Student: The site centres on a phenylalanine in a strand, with other aromatic rings nearby and basic residues around the edges. What protein is this?

Tutor: A plasmid stabilization system protein from the Chryseobacterium group, possibly just one domain, paired here with a nanobody. Every structure and outcome we discuss is a model prediction, and experiments might disagree.

Student: These are the sequences, each numbered sequentially rather than by an antibody scheme.

Target: MGCKAIISPVAKFNVREAVAYYKKVASLKVAQNFVKDYELTLQTILRSPFFQIYYKDFRGLPFKKYPYVIFYQIDEEQKLIYVKGVFHGRQNTSKRPV

Starting nanobody: QVQLAESGGGLVQAGGSLRLSCAASGRTDGIMAMGWFRQAPGKERDFVAGIFVQGGITYYADSVKGRFTITRDNYKNTLYLQMDSLKPEDTAVYYCKGIEYLDDTRKLVPVWGQGTLVTVSS

Here is the predicted structure of the unmutated complex.
């Protein structure tokens, strides 16, 4: 498959915020494992990007270990994957109590 | 578990406006994205507009950009579609769709409302 990822500014921010959160409320090790799960999930998308469709080329793939989802779009012609966001699966309950 | 209920459809003259609502109930804290789709007679269900619950990022079909606005009331878990400058080709049944994250299986599943009819005359 040979696709390349384009990570949006929003998705970069989402990942940085998740890393900061896990460093704060857990440990550096937990945050590093989050990054590993993110990278493995992105690698899975790049290898086999045709998962469940929600709109034309817009799709999501959940992480394996952390409760996060990568949302992305595909440009099949250019073999590009646009990562649009990296969001927690349950809103409001895990981000609020800081 | 999540239920979606649309309202606000009706008959309107070309150039007019309507506001659709989609109330989400049940276990709504797993809804990651919501959107509107429409199905005209004899056609397949087409994407209209969508919003990510986190961050509020919106997406629109080209045919409705500048005329339709999607918003969400986080307190009421209600999705809105403001439809302005309506055209006869906007006539369709409009469906609300939610994308729910299932915590125990780590899967995304769609949930659909029943639809609300919008008819744009002349």

Tutor: That phenylalanine is the target's Phe71. Mutated residues are always the binder's, and the partners they touch are the target's. Each mutant is built on the best design so far, the incumbent, and compared with it.

Student: In CDR3, Arg106 lies against Lys65 and hydrogen-bonds to its backbone. What does Arg106Leu do?

Tutor: It underperforms in silico. Leucine still touches Lys65 but cannot supply the hydrogen bond, which probably explains the cost.

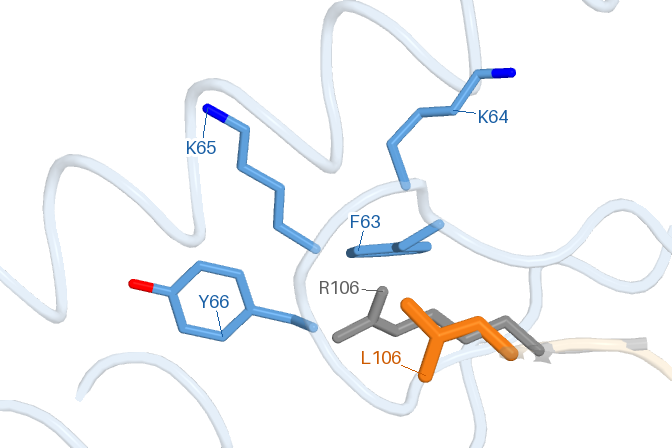
Arg106Leu beside Lys64 and Lys65, with the old side chain gray, the new one orange and target residues blue. Throughout, dashed lines are the polar contacts of just the one model drawn; the text follows the consensus of the predictions, so the two can differ.

Student: Pro110, also in CDR3, only grazes Gln52. And Pro110Arg?

Tutor: It roughly ties, so the incumbent stays. Arginine finds no lasting partner and the pose shifts. Contacts gained elsewhere may offset those lost, which include hydrogen bonds to Gln91 and Tyr54.

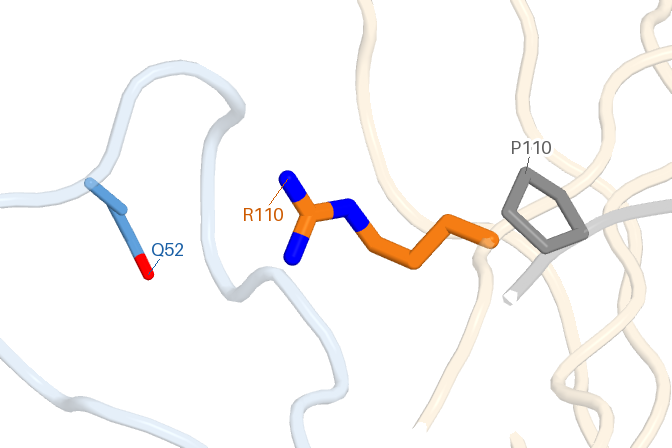
Pro110Arg near the target's Gln52.

Student: What about Ile57Asp/Tyr59His/Ile99Val? In CDR2, Ile57 and Tyr59 both brush Lys84, and Ile57 also Val10. CDR3's Ile99 rests on Tyr54.

Tutor: This mutant underperforms badly in silico. Asp57 has no stable contact, His59 meets Phe58 and hydrogen-bonds to Tyr55, and Val99 still reaches Tyr54. Those contacts don't explain the drop, and no single mutation can be blamed.

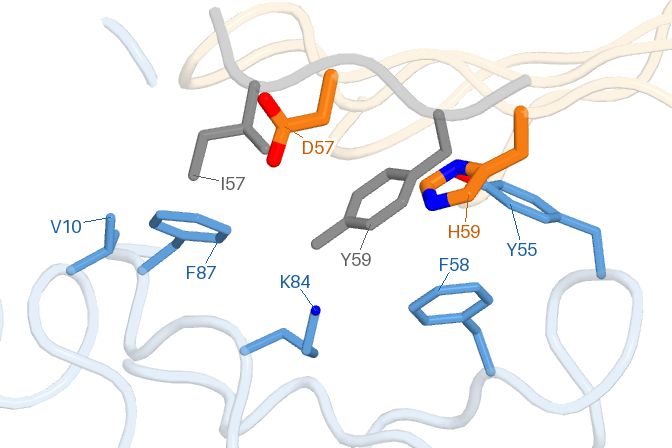
Tyr59His and Ile57Asp with Val10, Tyr55, Phe58 and Lys84.

Student: Gly30 in CDR1 hardly reaches Gly89. How does Gly30Pro fare?

Tutor: It underperforms the incumbent. Proline touches Gly89, Arg90 and Gln91, but the binder's Asp29 loses its backbone hydrogen bond to Gln91, and its Val53 loses that partner too. The rigid ring may distort the loop.

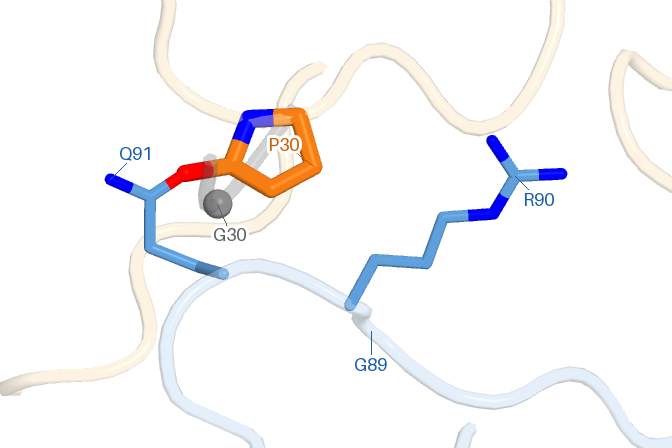
Gly30Pro alongside Gly89, Arg90 and Gln91.

Student: Phe52 in CDR2 sits among Phe58, Phe71 and Phe87. Suppose it's Phe52Arg?

Tutor: That underperforms by a wide margin, and no reliable pose emerges. Burying a charge among those nonpolar rings is presumably too costly.

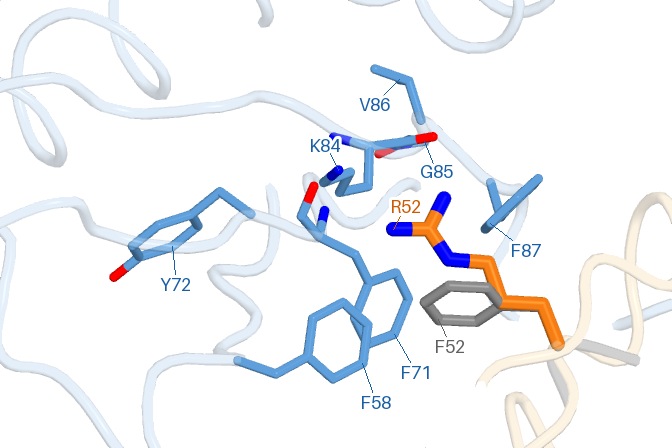
Phe52Arg laid onto the earlier design's pose, with Phe58, Phe71 and Phe87.

Student: CDR1's Met32 spans Val69, Phe71, Phe87 and Gly89. What happens with Met32Val?

Tutor: In silico it underperforms severely. Valine keeps Phe71 and Gly89 but lets go of Val69 and Phe87, apparently too short to cover the patch.

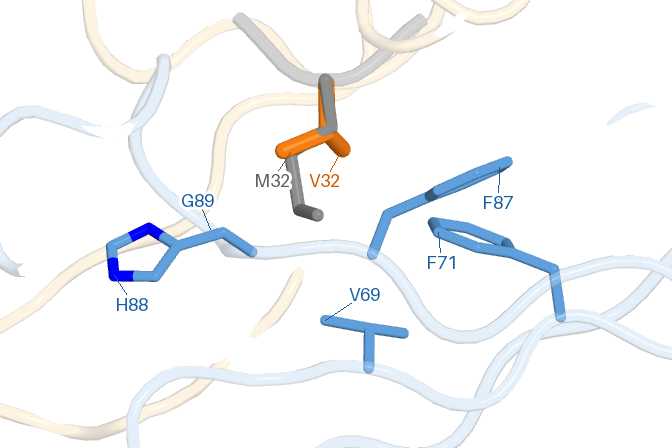
Met32Val facing Val69, Phe71, Phe87 and Gly89.

Student: And Met32Ala, against those same partners?

Tutor: It too underperforms heavily, this time without a trustworthy pose. A lone methyl group probably leaves the hydrophobic surface unfilled.

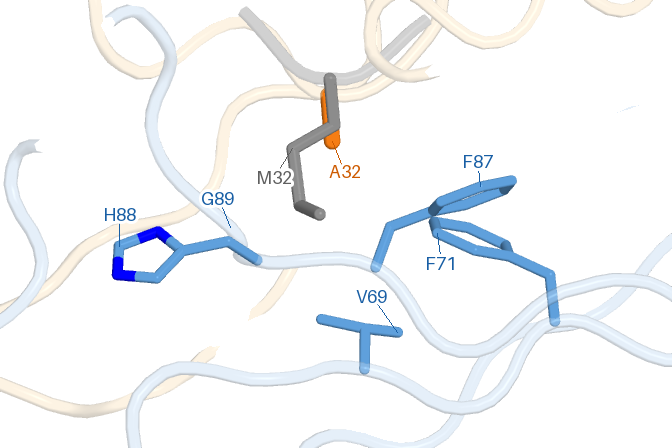
Met32Ala with Val69, Phe71, Phe87 and Gly89.

Student: Take Tyr101Trp/Asp103Asn/Leu108Glu in CDR3. Tyr101 covers Pro67, Val69 and Gly89, Asp103 forms a salt bridge with Arg90, and Leu108 touches Tyr54, Gly60, Val69 and Phe71.

Tutor: The mutant greatly underperforms, and its placement is uncertain. A glutamate on hydrophobic ground is a suspect, but the bulkier ring and the neutralized aspartate could also contribute.

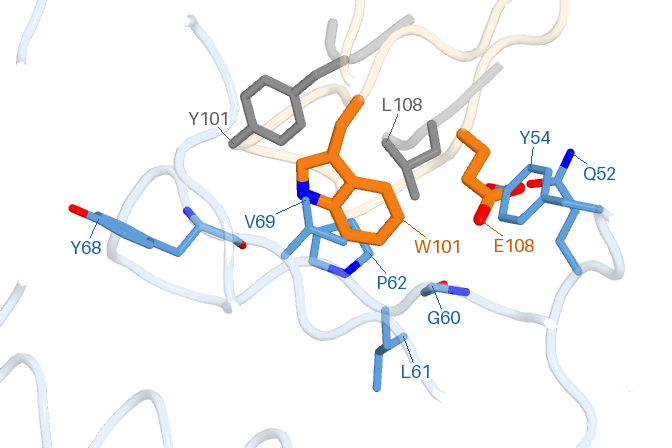
Tyr101Trp and Leu108Glu laid onto the earlier design's pose, near Tyr54, Pro62 and Val69.

Student: How about Phe52Tyr/Asp103Glu/Arg106Asn? The old residues hold the phenylalanine cluster, Arg90 and Lys65, respectively.

Tutor: Together they underperform in silico. The pose moves, and none of the new side chains keeps a regular partner. A hydroxyl may suit the cluster poorly, though this mutant doesn't isolate it.

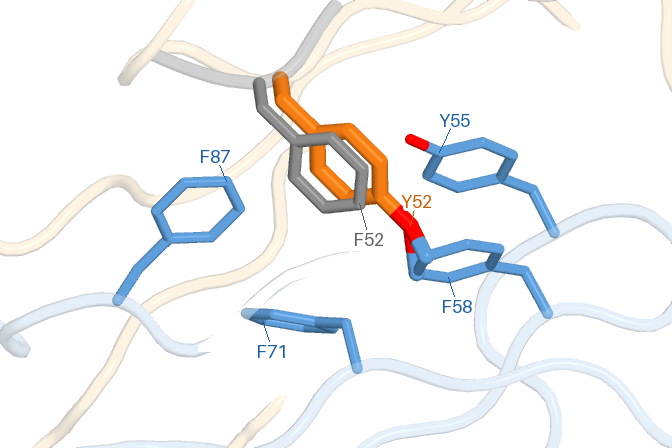
Phe52Tyr with Tyr55, Phe58, Phe71 and Phe87.

Student: Now Met32Val/Gln54Arg/Asp103Glu. Met32 covers its hydrophobic patch, CDR2's Gln54 touches Phe87 and hydrogen-bonds to the His88 backbone, and Asp103 pairs with Arg90.

Tutor: It underperforms, though less drastically than Met32Val alone. Valine again misses Val69 and Phe87. Arg54 touches Phe87 and Gln91 and hydrogen-bonds to the Arg90 backbone, while Glu103 preserves the salt bridge. Either or both may partly compensate.

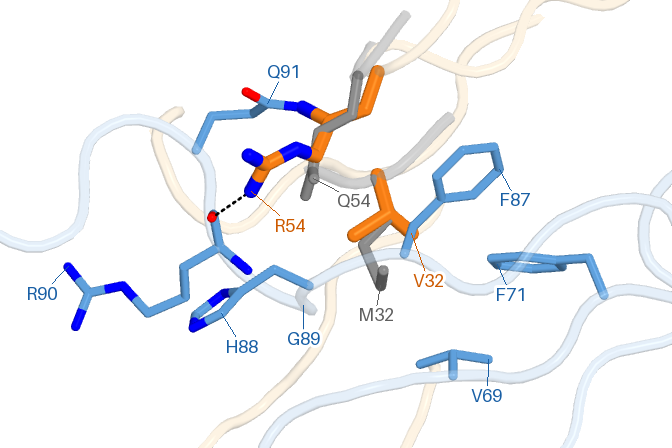
Gln54Arg and Met32Val among Phe71, Phe87, His88, Arg90 and Gln91.

Student: What of Gly30Tyr/Ala33Leu/Arg106Leu? Gly30 skims Gly89, CDR1's Ala33 has no consistent partner, and Arg106 bonds to the Lys65 backbone.

Tutor: This one outperforms in silico and becomes the incumbent, with all its mutations carried forward. Tyr30 lies against Arg90, Leu33 reaches Tyr55 and Phe71, and Leu106 stays on Lys65, although the binder's Gln54 loses its bond to His88. Since Arg106Leu alone is harmful, the gain probably comes from the added CDR1 packing.

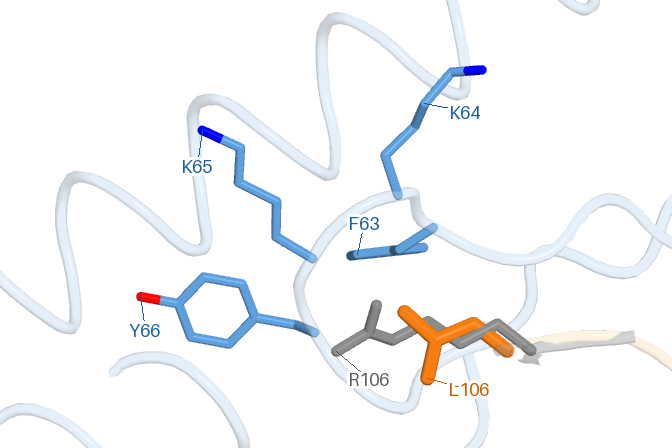
Arg106Leu next to Phe63, Lys64, Lys65 and Tyr66.

Student: In this incumbent, Tyr59 leans on Phe58. What does Tyr59His do by itself?

Tutor: It outperforms and is kept. Histidine retains Phe58, adds packing against Tyr55 and hydrogen-bonds to it. The smaller polar ring seems well suited to the edge of this aromatic surface.

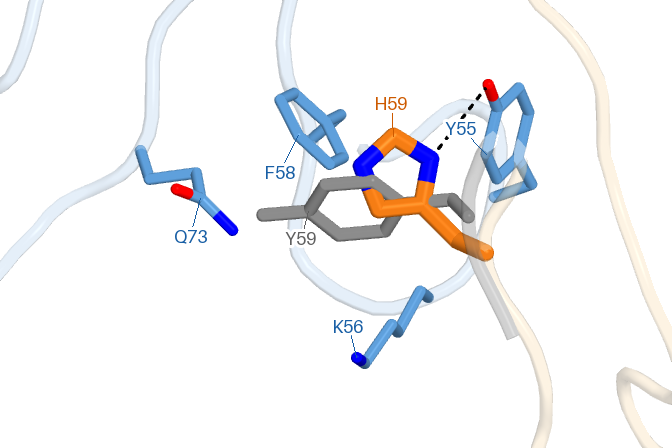
Tyr59His with Tyr55, Lys56 and Phe58.

Student: Tyr30 rests on Arg90. Does Tyr30Phe change anything?

Tutor: The two come out about level, and tyrosine stays. Phenylalanine makes the same contact, suggesting that the hydroxyl is dispensable.

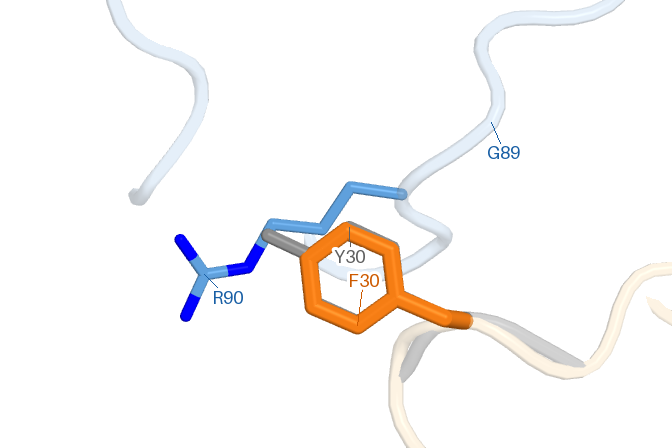
Tyr30Phe beside Gly89 and Arg90.

Student: Leu108 now touches Tyr54, Pro62, Val69 and Phe71. And Leu108Val?

Tutor: Valine underperforms leucine in silico. Only the Tyr54 contact survives, so the extra length appears necessary to reach the rest of this hydrophobic patch.

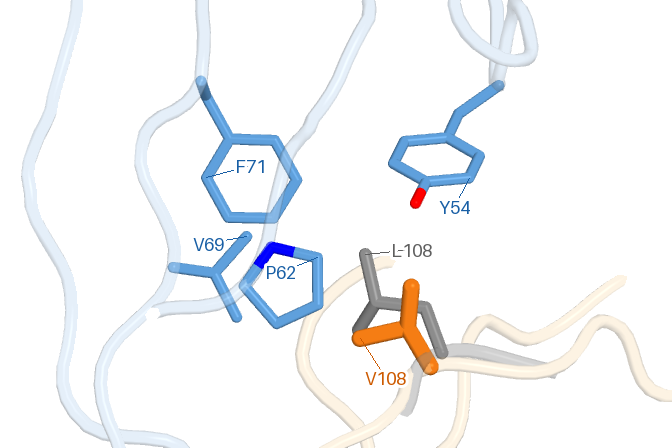
Leu108Val with Tyr54, Pro62, Val69 and Phe71.

Student: Back at Tyr30 and its partner Arg90, how does Tyr30Ser compare?

Tutor: It underperforms sharply. Serine leaves Arg90 and merely brushes Gly89. Hydrogen bonds appear from other binder residues to Gln91 and His88, but they seem unable to replace a flat ring against the arginine.

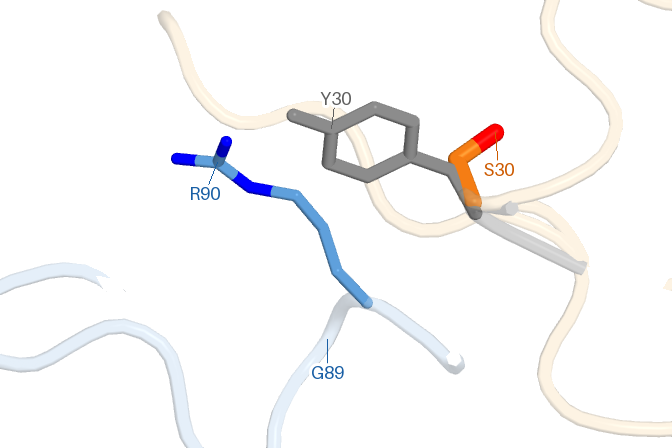
Tyr30Ser near Gly89 and Arg90.

Student: Next door, Asp29 now has a salt bridge to Arg90 plus its backbone bond to Gln91. What about Asp29Asn?

Tutor: It makes no real difference, so aspartate remains. The salt bridge goes while the backbone bond persists, implying that this charge contributes little.

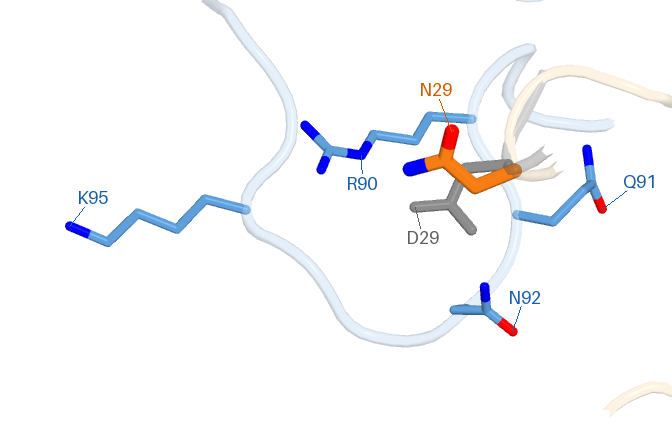
Asp29Asn by Arg90 and Gln91.

Student: And Tyr30Gly, swapping the ring on Arg90 for the original residue?

Tutor: It underperforms dramatically in silico. Glycine only skims Gly89. The binder's Asp103 regains its salt bridge and its Gln54 the His88 bond, while its Arg27 comes unfavorably close to the target's Arg90. This reversal isolates Tyr30 as important to the incumbent's predicted binding.

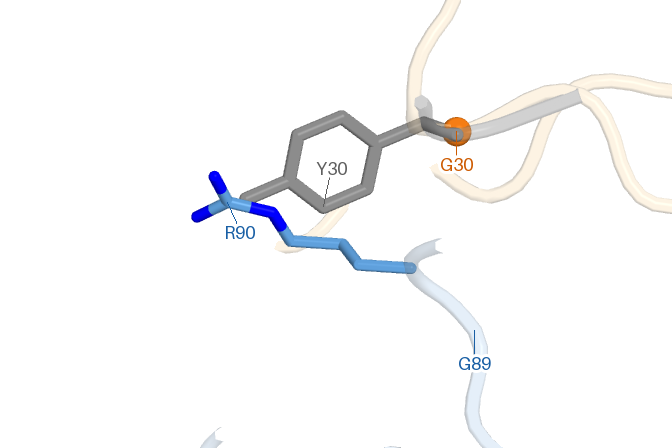
Tyr30Gly with Gly89 and Arg90.

Student: Consider Met32Leu/Leu33Met/Ile99Leu. Met32 touches Val69, Phe71, Phe87 and Gly89, Leu33 touches Tyr55 and Phe71, and Ile99 sits on Tyr54.

Tutor: Conservative as it looks, it underperforms by a long way. Leu32 trades Phe87 for Gln91, while Met33 and Leu99 keep the same partners. The binder's His59 loses its hydrogen bond to Tyr55, and its Leu108 loses Pro62. Side-chain shape may matter as much as hydrophobicity here, but the blame can't be divided.

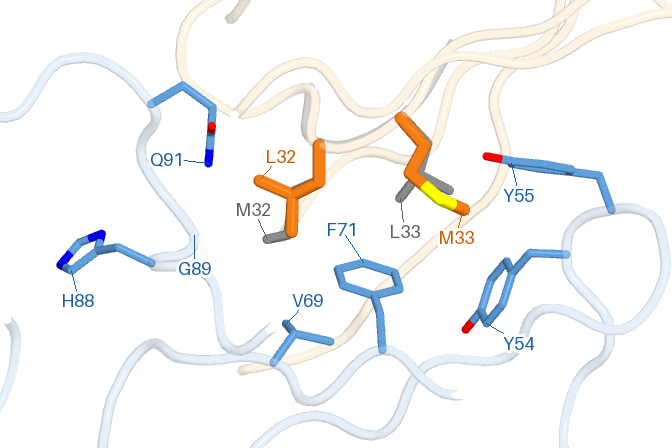
Met32Leu and Leu33Met with Tyr55, Val69, Phe71 and Gln91.

Student: Ile57 now makes only glancing contact with Tyr55. What does Ile57Asp do alone?

Tutor: It outperforms in silico and takes over as incumbent. Aspartate forms a salt bridge with Lys84, and the binder's Phe52 also settles against that lysine. Charge pairing probably helps, although Asp57 finds no such partner in Ile57Asp/Tyr59His/Ile99Val. That mutant's poor showing may therefore reflect Ile99Val or its different background.

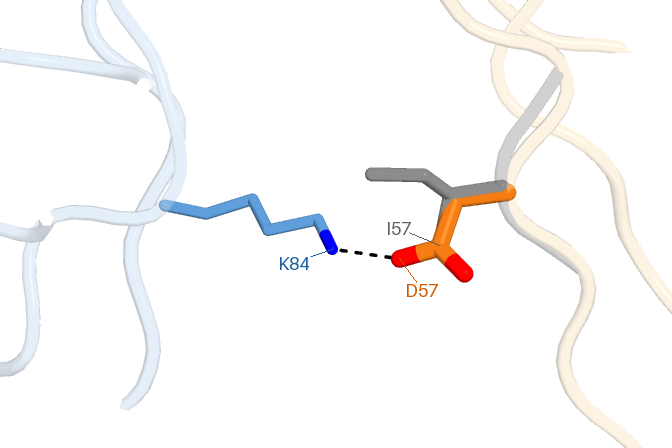
Ile57Asp and the target's Lys84.

Student: Which design comes out best overall?

Tutor: This last one, carrying Gly30Tyr/Ala33Leu/Ile57Asp/Tyr59His/Arg106Leu. It far outperforms the starting nanobody in silico, with a confidently predicted interface.

Final nanobody: QVQLAESGGGLVQAGGSLRLSCAASGRTDYIMLMGWFRQAPGKERDFVAGIFVQGGDTHYADSVKGRFTITRDNYKNTLYLQMDSLKPEDTAVYYCKGIEYLDDTLKLVPVWGQGTLVTVSS

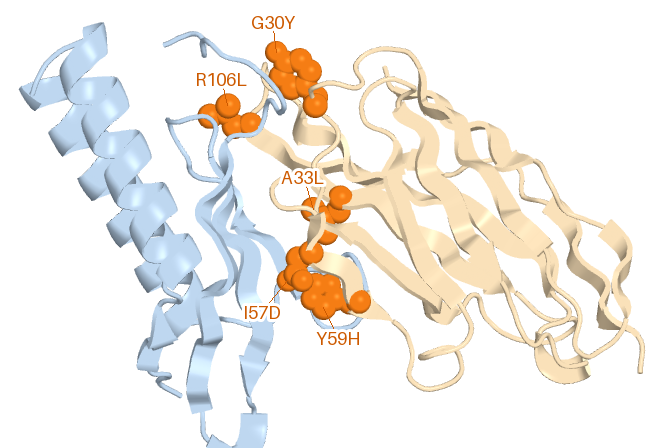
The whole final complex, with the target pale blue, the binder pale orange and side chains that differ from the start as orange spheres.

Student: So what does this target want from a binder?

Tutor: The predictions favor well-fitted hydrophobic side chains around its Phe71. The binder's Met32 reaches from Val69 to Phe87, its Phe52 sits in the aromatic cluster, and its Leu108 covers Tyr54, Pro62 and Val69. Leu33, Ile99 and Tyr101 add packing, though none is tested alone.

At the rim, they favor an aromatic ring at binder position 30 against Arg90, histidine at 59 against Tyr55, and aspartate at 57 against Lys84. The charge on the binder's Asp29 looks optional, and its Leu106 may be just a passenger.

They disfavor shorter side chains at 32 or 108, a positive charge at 52, and glycine, serine or proline at 30. Even similar hydrophobic replacements in the core deserve caution, since retaining most contacts does not guarantee retaining predicted binding.